# Designing a minibinder for a Bacillaceae DUF1795 domain-containing protein

Target sequence: MLDEVDRTNFNVLVESLPEEMTLDEYISLATSNTGFEYLSNENYTVDGQEWNEVVSLNHQEGTKLNQRTFMIGTDVYIFSYASLPENYDKHIEVFESITDSVAIQ

Starting binder: NEEEEELLALLIYLWIRYLILKRQFYTELGSAGGSRSEEERERLYRRYQRRLREHFEVIRALLRLYRRQFGGEDDEEFEEFEEYLEFLQ

Backbone model:
Amino acid sequence: MLDEVDRTNFNVLVESLPEEMTLDEYISLATSNTGFEYLSNENYTVDGQEWNEVVSLNHQEGTKLNQRTFMIGTDVYIFSYASLPENYDKHIEVFESITDSVAIQ
Amino acid sequence: NEEEEELLALLIYLWIRYLILKRQFYTELGSAGGSRSEEERERLYRRYQRRLREHFEVIRALLRLYRRQFGGEDDEEFEEFEEYLEFLQ
């Protein structure tokens, strides 16, 4: 078999912050001093919940990232999609569909 | 007082920076699993572990300074904060 290996990954992380902050404040800190190349940074809304999407390149690790984030109180929910840049387009729509379907009470 | 508030704000900021570094580590570790050799994954792991440890030690040093200058001997809340930081490590 001569197929290339596609190791696209996505995960969910929940973090509790020691103090409240706005989504924009959190994203500003999260994207500062990372050494990443940022391709886009946009807020959007799904069913009344504000989300942020950041697309970036981590040149140190050779990955392209899409991270979608929302906050409830001090809890931050981060959905991360990571791939080789050449494989990014292959599965990104699945990630987008999943995160667009998240229901929040 | 202003000095106590400034040091506490610095500690909280560094705590959030630590959490952000930790999320970056886990994101990249997941992506590296299938596309990288075991040697490359081990180097990634050691690199992030070193950065996380260095950051944690700065936080611990500042927390000890805060406690010395502004904490009481019976400040139970401060002890819980230290324990939480050690748990994160």
């Amino acid at each position: 078999m001569l197929d290339e290996v596609d190791r696209t990954n996505f995960n969910v992380l929940v973090e509790s912050l020691p103090e409240e902050m706005t989504l924009d404040e959190y994203i500003s800190l999260a994207t500062s001093n990372t050494g990443f190349e940022y391709l886009s940074n946009e807020n959007y809304t799904v069913d009344g919940q504000e989300w942020n999407e950041v697309v970036s390149l981590n040149h140190q690790e050779g990955t392209k990232l899409n991270q979608r984030t929302f906050m409830i109180g001090t809890d931050v929910y981060i959905f991360s999609y990571a791939s080789l840049p050449e494989n990014y387009d292959k599965h990104i729509e699945v990630f987008e569909s999943i995160t667009d379907s998240v229901a929040i009470q | 007082n202003e000095e106590e508030e400034e040091l506490l704000a610095l500690l909280i900021y560094l705590w959030i920076r630590y959490l952000i570094l930790k999320r970056q580590f886990y994101t990249e570790l997941g992506s590296a699993g299938g596309s990288r050799s075991e040697e490359e994954r081990e180097r990634l792991y050691r690199r992030y572990q070193r950065r996380l440890r260095e950051h944690f030690e700065v936080i611990r040093a500042l927390l000890r300074l805060y406690r010395r200058q502004f904490g009481g001997e019976d400040d139970e809340e401060f002890e819980e904060f230290e324990e939480y930081l050690e748990f994160l490590q």

All structures here, and all reported gains, losses and neutral effects, are computed rather than measured.

## Variant 1: S31H

Binder S31, in helix 1, only grazes target R7, N9, T63, A82 and S83. If we introduce S31H, should we expect the binder to improve?

Result: No, expect no meaningful change. Histidine rests against most of these residues and hydrogen-bonds to the target's L84 backbone, so there seems to be room but little to gain. The start remains the running best.

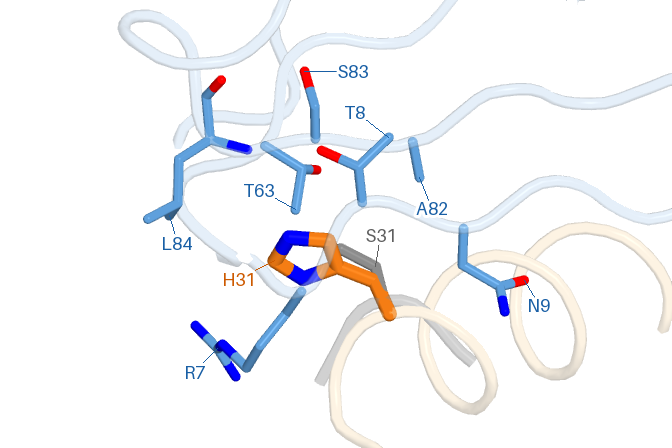
S31H near target R7, T63, A82 and L84, with the old side chain gray, the new one orange and target residues blue. Dashes in these pictures mark polar contacts in a single prediction; the text goes by what most predictions agree on, which may be fewer bonds.

## Variant 2: S35Q/L44H

Binder S35 touches target R7, and L44, in helix 2, touches target E61. Is S35Q/L44H predicted to bind better than, worse than or the same as the running best?

Result: About the same, so it is not kept. The binder shifts, Q35 meets target L84, and H44 nearly leaves E61. Gains and losses may cancel.

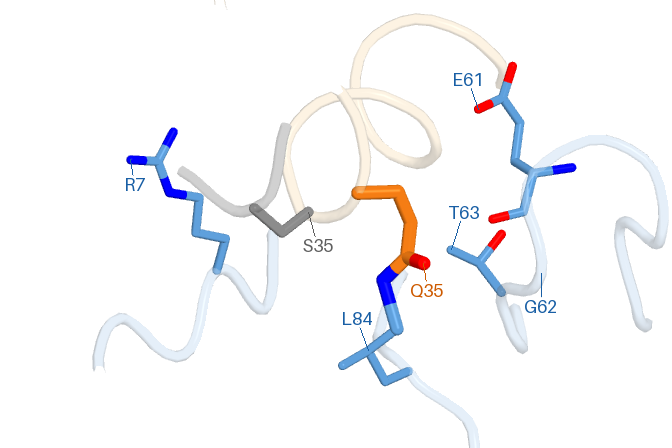
S35Q near target R7, E61 and L84.

## Variant 3: I12R

Binder I12, in helix 1, lies against target loop residues P18 and E19. If I12R is made, does predicted binding suffer?

Result: No, it improves, and I12R is carried forward. Arginine keeps both contacts, and its positive charge plausibly suits E19. The binder also shifts, bringing its I16, L19 and K22 onto target E19, L17 and E15, respectively.

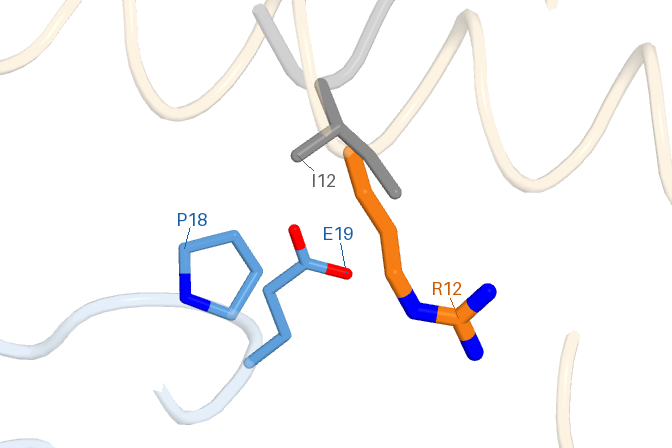
I12R beside target P18 and E19.

## Variant 4: I16L/K22M/Y26Q

Along helix 1, binder I16 touches target P18, E19 and M21, K22 forms a salt bridge with target E15, and binder Y26 covers target L13. Does I16L/K22M/Y26Q improve modelled complementarity at the interface?

Result: No, predicted binding worsens, and the variant is dropped. L16 trades E19 for target L29, Q26 still touches L13, and M22 loses the salt bridge. Binder R12 also leaves its partners. The lost charge pair is a plausible cause, though no replacement is isolated.

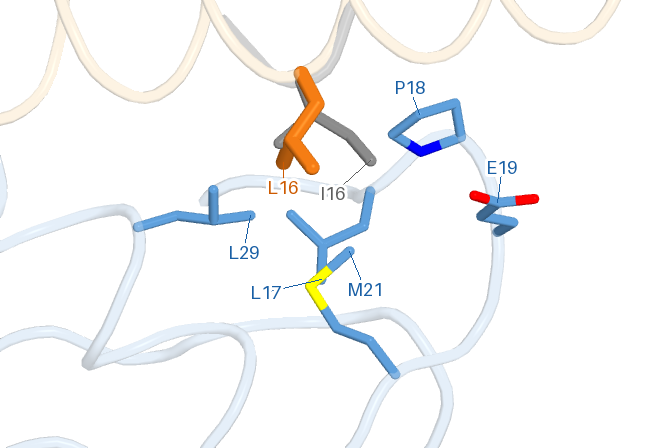
I16L near target P18, E19, M21 and L29.

## Variant 5: R12E/K22M

Binder R12 touches target P18 and E19, while K22 pairs with target E15. Does R12E/K22M represent an improvement in predicted binding?

Result: No, a regression, and it is discarded. E12 keeps P18 but places a negative charge near E19, and M22 scarcely reaches E15. Either change could hurt along this acidic stretch.

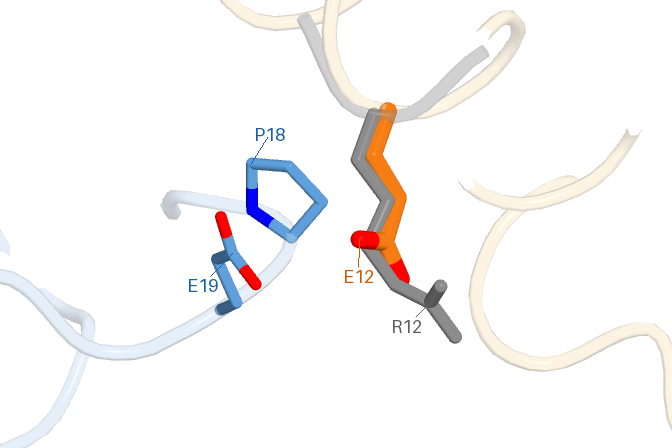
R12E beside target P18 and E19.

## Variant 6: E40S

Binder E40, in helix 2, has no consistent target contact. If we introduce E40S, should we expect the binder to improve?

Result: Yes, improvement is expected, and E40S joins the running best. Serine hydrogen-bonds to target E61, and binder Q24 gains contact with target T34. A small hydroxyl probably suits E61 better than another carboxylate does.

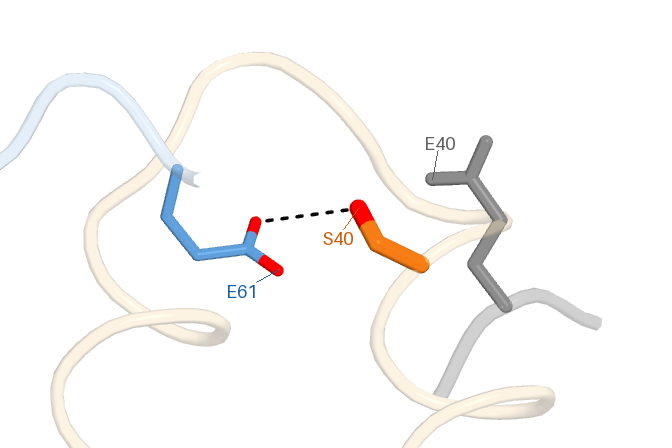
E40S beside target E61.

## Variant 7: S31I

Binder S31 now hydrogen-bonds to target N58 and T63. Is S31I predicted to bind better, worse or the same?

Result: Much worse, so serine stays. Isoleucine meets target T63, L65 and A82 but cannot make those bonds, and binder I20, R23 and T27 lose contacts. Since polar histidine was tolerated in the starting design, the trouble may be branched, nonpolar bulk rather than size alone.

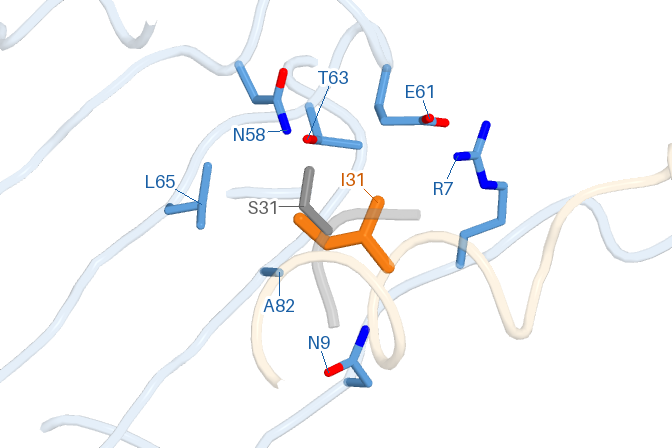
S31I among target N58, T63, L65 and A82.

## Variant 8: L19K

Binder L19, in helix 1, rests on target E15 and L17. If L19K is made, does predicted binding suffer?

Result: Yes, severely, and leucine is retained. Lysine hydrogen-bonds to the target's S16 backbone instead of pairing with E15. The binder shifts, and its I16 and R23 lose contacts. Nonpolar packing against L17 probably helps seat the helix.

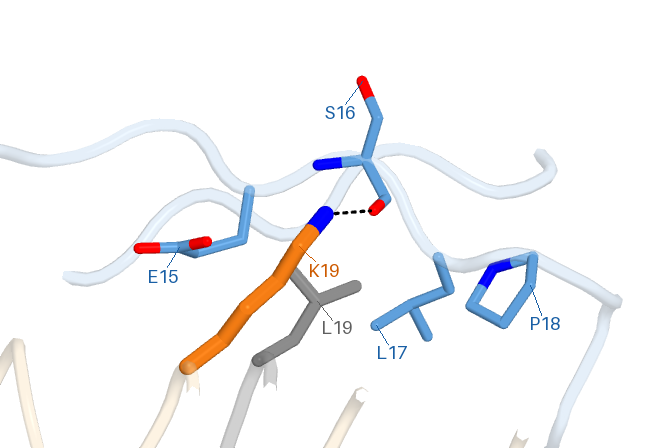
L19K near target E15, S16 and L17.

## Variant 9: Y26F/A32P/G34A

In helix 1, binder Y26 covers target L13, A32 brushes target E61, and G34 brushes target R7 and N9. Does Y26F/A32P/G34A improve modelled complementarity?

Result: No, predicted binding is essentially unchanged, and the running best stands. F26 still covers L13, P32 meets target T63, A82, S83 and L84, and A34 has no stable partner. The new packing may offset the hydrogen bonds that binder S31 loses.

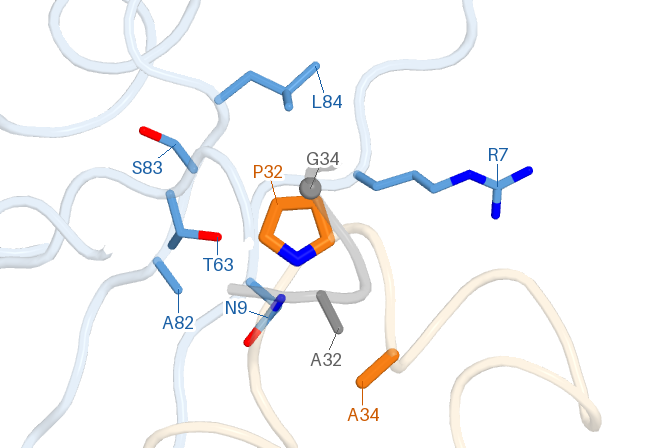
A32P and G34A near target R7, T63, A82 and L84, with the old binder laid onto the new pose.

## Variant 10: R23H/T27Q

Midway along helix 1, binder R23 contacts target L13, Y26, A30 and I78, hydrogen-bonding to that tyrosine. Binder T27 touches target F36 and hydrogen-bonds to Q67. Does R23H/T27Q represent an improvement in predicted binding?

Result: No, a regression, and it is set aside. Both hydrogen bonds survive, though the shorter H23 misses L13. The contacts do not clearly explain the decline.

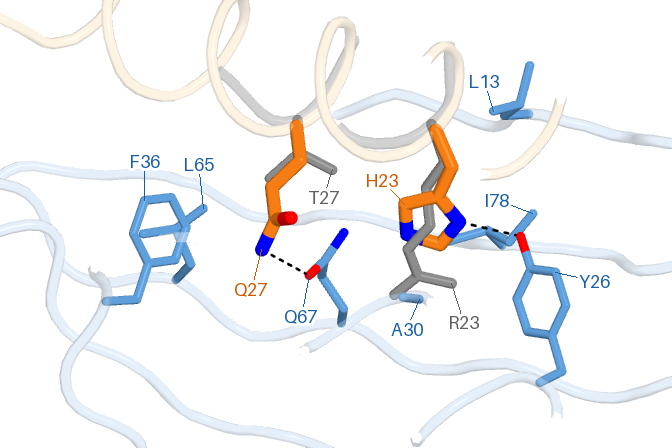
R23H and T27Q near target L13, Y26, F36, Q67 and I78.

## Variant 11: R12E/E28L

Binder R12 touches target P18, and E28, in helix 1, touches target F36. If we introduce R12E/E28L, should we expect the binder to improve?

Result: No, expect a large decline, so neither is kept. Both contacts persist, but E12 again sits near target E19, and binder R23 loses target L13. Repulsion is a likely contributor, although E28L may share the blame.

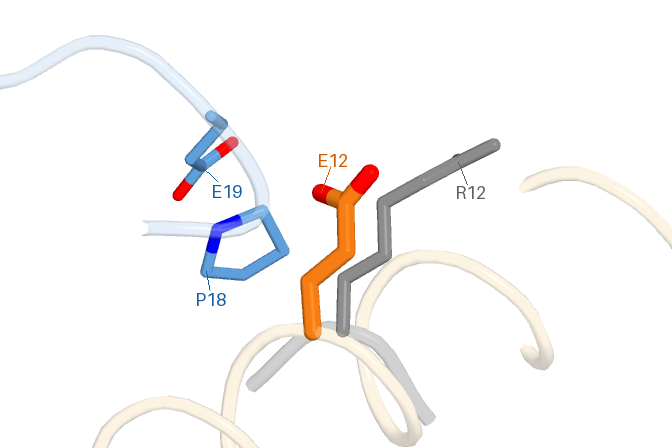
R12E next to target P18 and E19.

## Variant 12: L19I/G33I/G34A

Binder L19 rests on target E15 and L17, while G33 and G34, late in helix 1, hardly reach target R7 and N9. Is L19I/G33I/G34A predicted to bind better, worse or the same?

Result: Better, and all three replacements are carried forward. I19 keeps the same partners, I33 meets N9, and A34 meets target A82 and S83. Replacing glycines may fill gaps and steady the helix, but this variant cannot assign the credit.

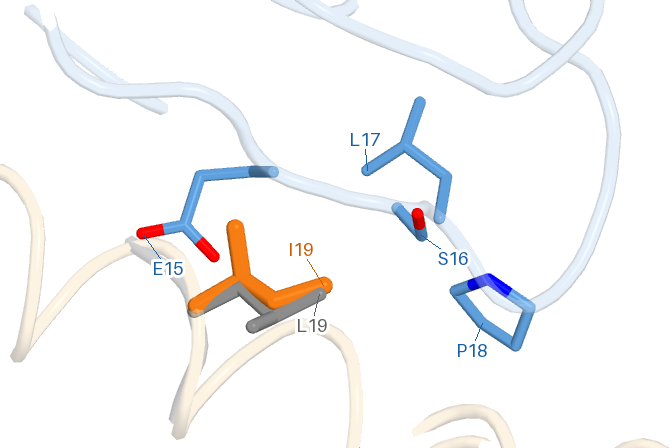
L19I beside target E15 and L17.

## Variant 13: I16V

Binder I16 lies against target P18 and M21. If I16V is made, does predicted binding suffer?

Result: No, it holds steady, and the running best keeps isoleucine. Valine reaches both partners, suggesting that the extra carbon matters little.

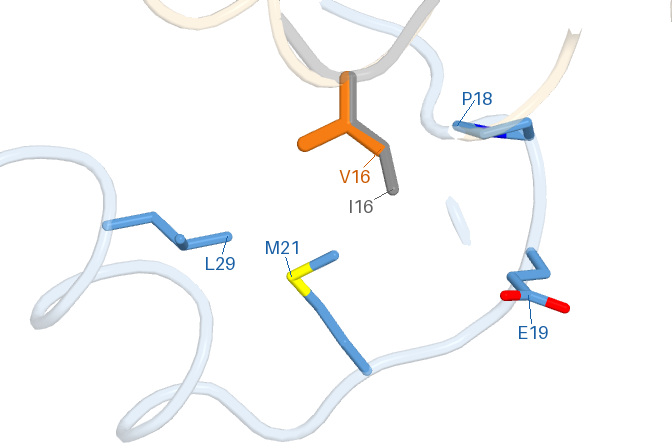
I16V beside target P18 and M21.

## Variant 14: R36G/E80M

Binder loop residue R36 touches target E4, V5 and R7, hydrogen-bonding to the V5 backbone but sitting near R7's positive charge. Binder E80, in helix 3, has no lasting contact. Does R36G/E80M improve modelled complementarity?

Result: Yes, predicted binding improves, and this becomes the running best. G36 only skims R7, M80 skims target P18, and binder R12 regains target E19. Relief of repulsion may outweigh the lost contacts, though either replacement could be responsible.

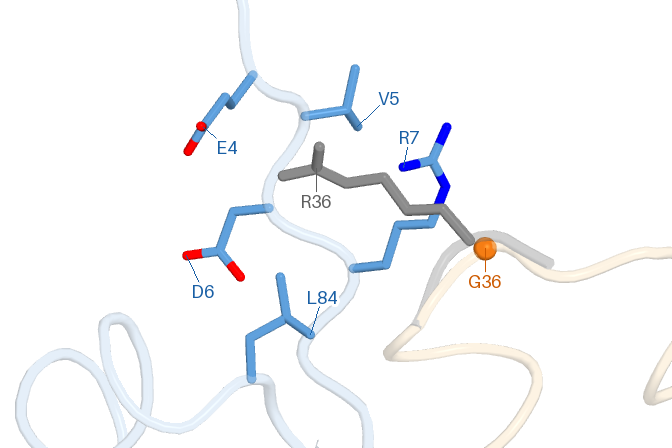
R36G near target E4, V5 and R7.

## Variant 15: R17P

Binder R17, within helix 1, makes only glancing contact with target L29. Does R17P represent an improvement in predicted binding?

Result: No, a regression, so arginine stays. Proline has no steady partner, and binder R12 loses target E19. Lacking a backbone NH, proline probably disturbs the helix.

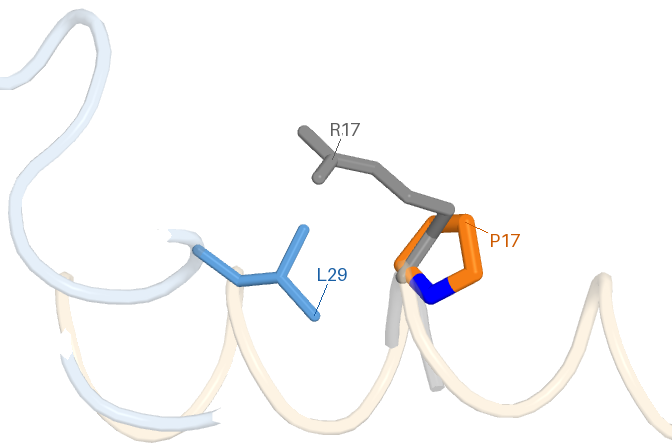
R17P near target L29.

## Variant 16: I19L

Binder I19 rests on target E15 and L17. If we introduce I19L, should we expect the binder to improve?

Result: No, expect no meaningful change, and isoleucine is retained. Leucine keeps both contacts, and binder I16 picks up target E19. This suggests that variant 12 owed its gain to G33I, G34A or both.

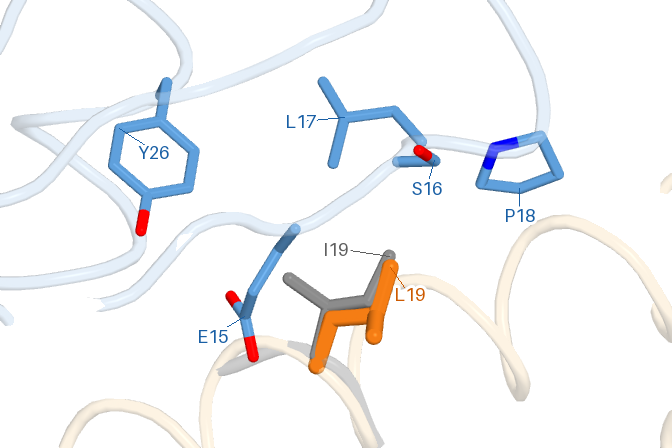
I19L beside target E15 and L17.

## What this target wants from a binder

The best design is variant 14, which carries I12R/L19I/G33I/G34A/R36G/E40S/E80M and is predicted to bind far better than the start.

Final binder: NEEEEELLALLRYLWIRYIILKRQFYTELGSAIASGSEESRERLYRRYQRRLREHFEVIRALLRLYRRQFGGEDDEEFEMFEEYLEFLQ

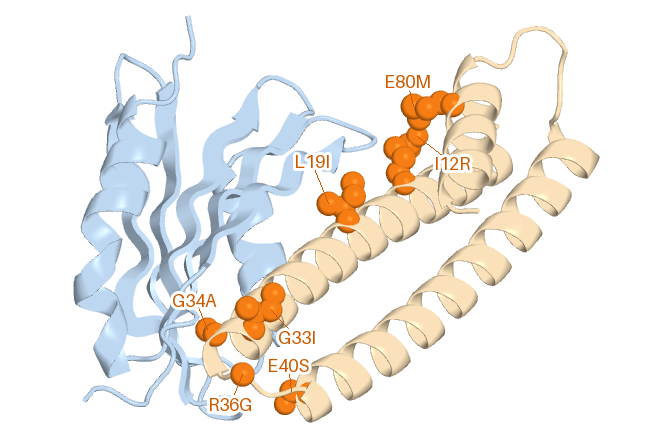
The final complex, with the target pale blue, the binder pale orange and side chains that differ from the start as orange spheres.

Helix 1 carries most of the modelled interface. The predictions favor positive charges at binder 12 and 22, facing target E19 and E15. They favor aliphatic side chains between them: isoleucine or valine at 16 against target P18 and M21, and isoleucine or leucine at 19 against target L17.

In the middle, the model retains binder I20 on target Y26, L29 and A30, a binder aromatic at 26 over target L13, and binder R23 and T27 hydrogen-bonding to target Y26 and Q67. Further along, it favors serine at binder 31 for target N58 and T63, and at 40 for target E61. Nonpolar residues at binder 33 and 34 and removal of the charges at 36 and 80 also come out ahead, though only in combination.

The predictions argue against lysine at binder 19, isoleucine at 31 and proline at 17. From combined replacements, they also caution against an acid at 12 and loss of the charge at 22.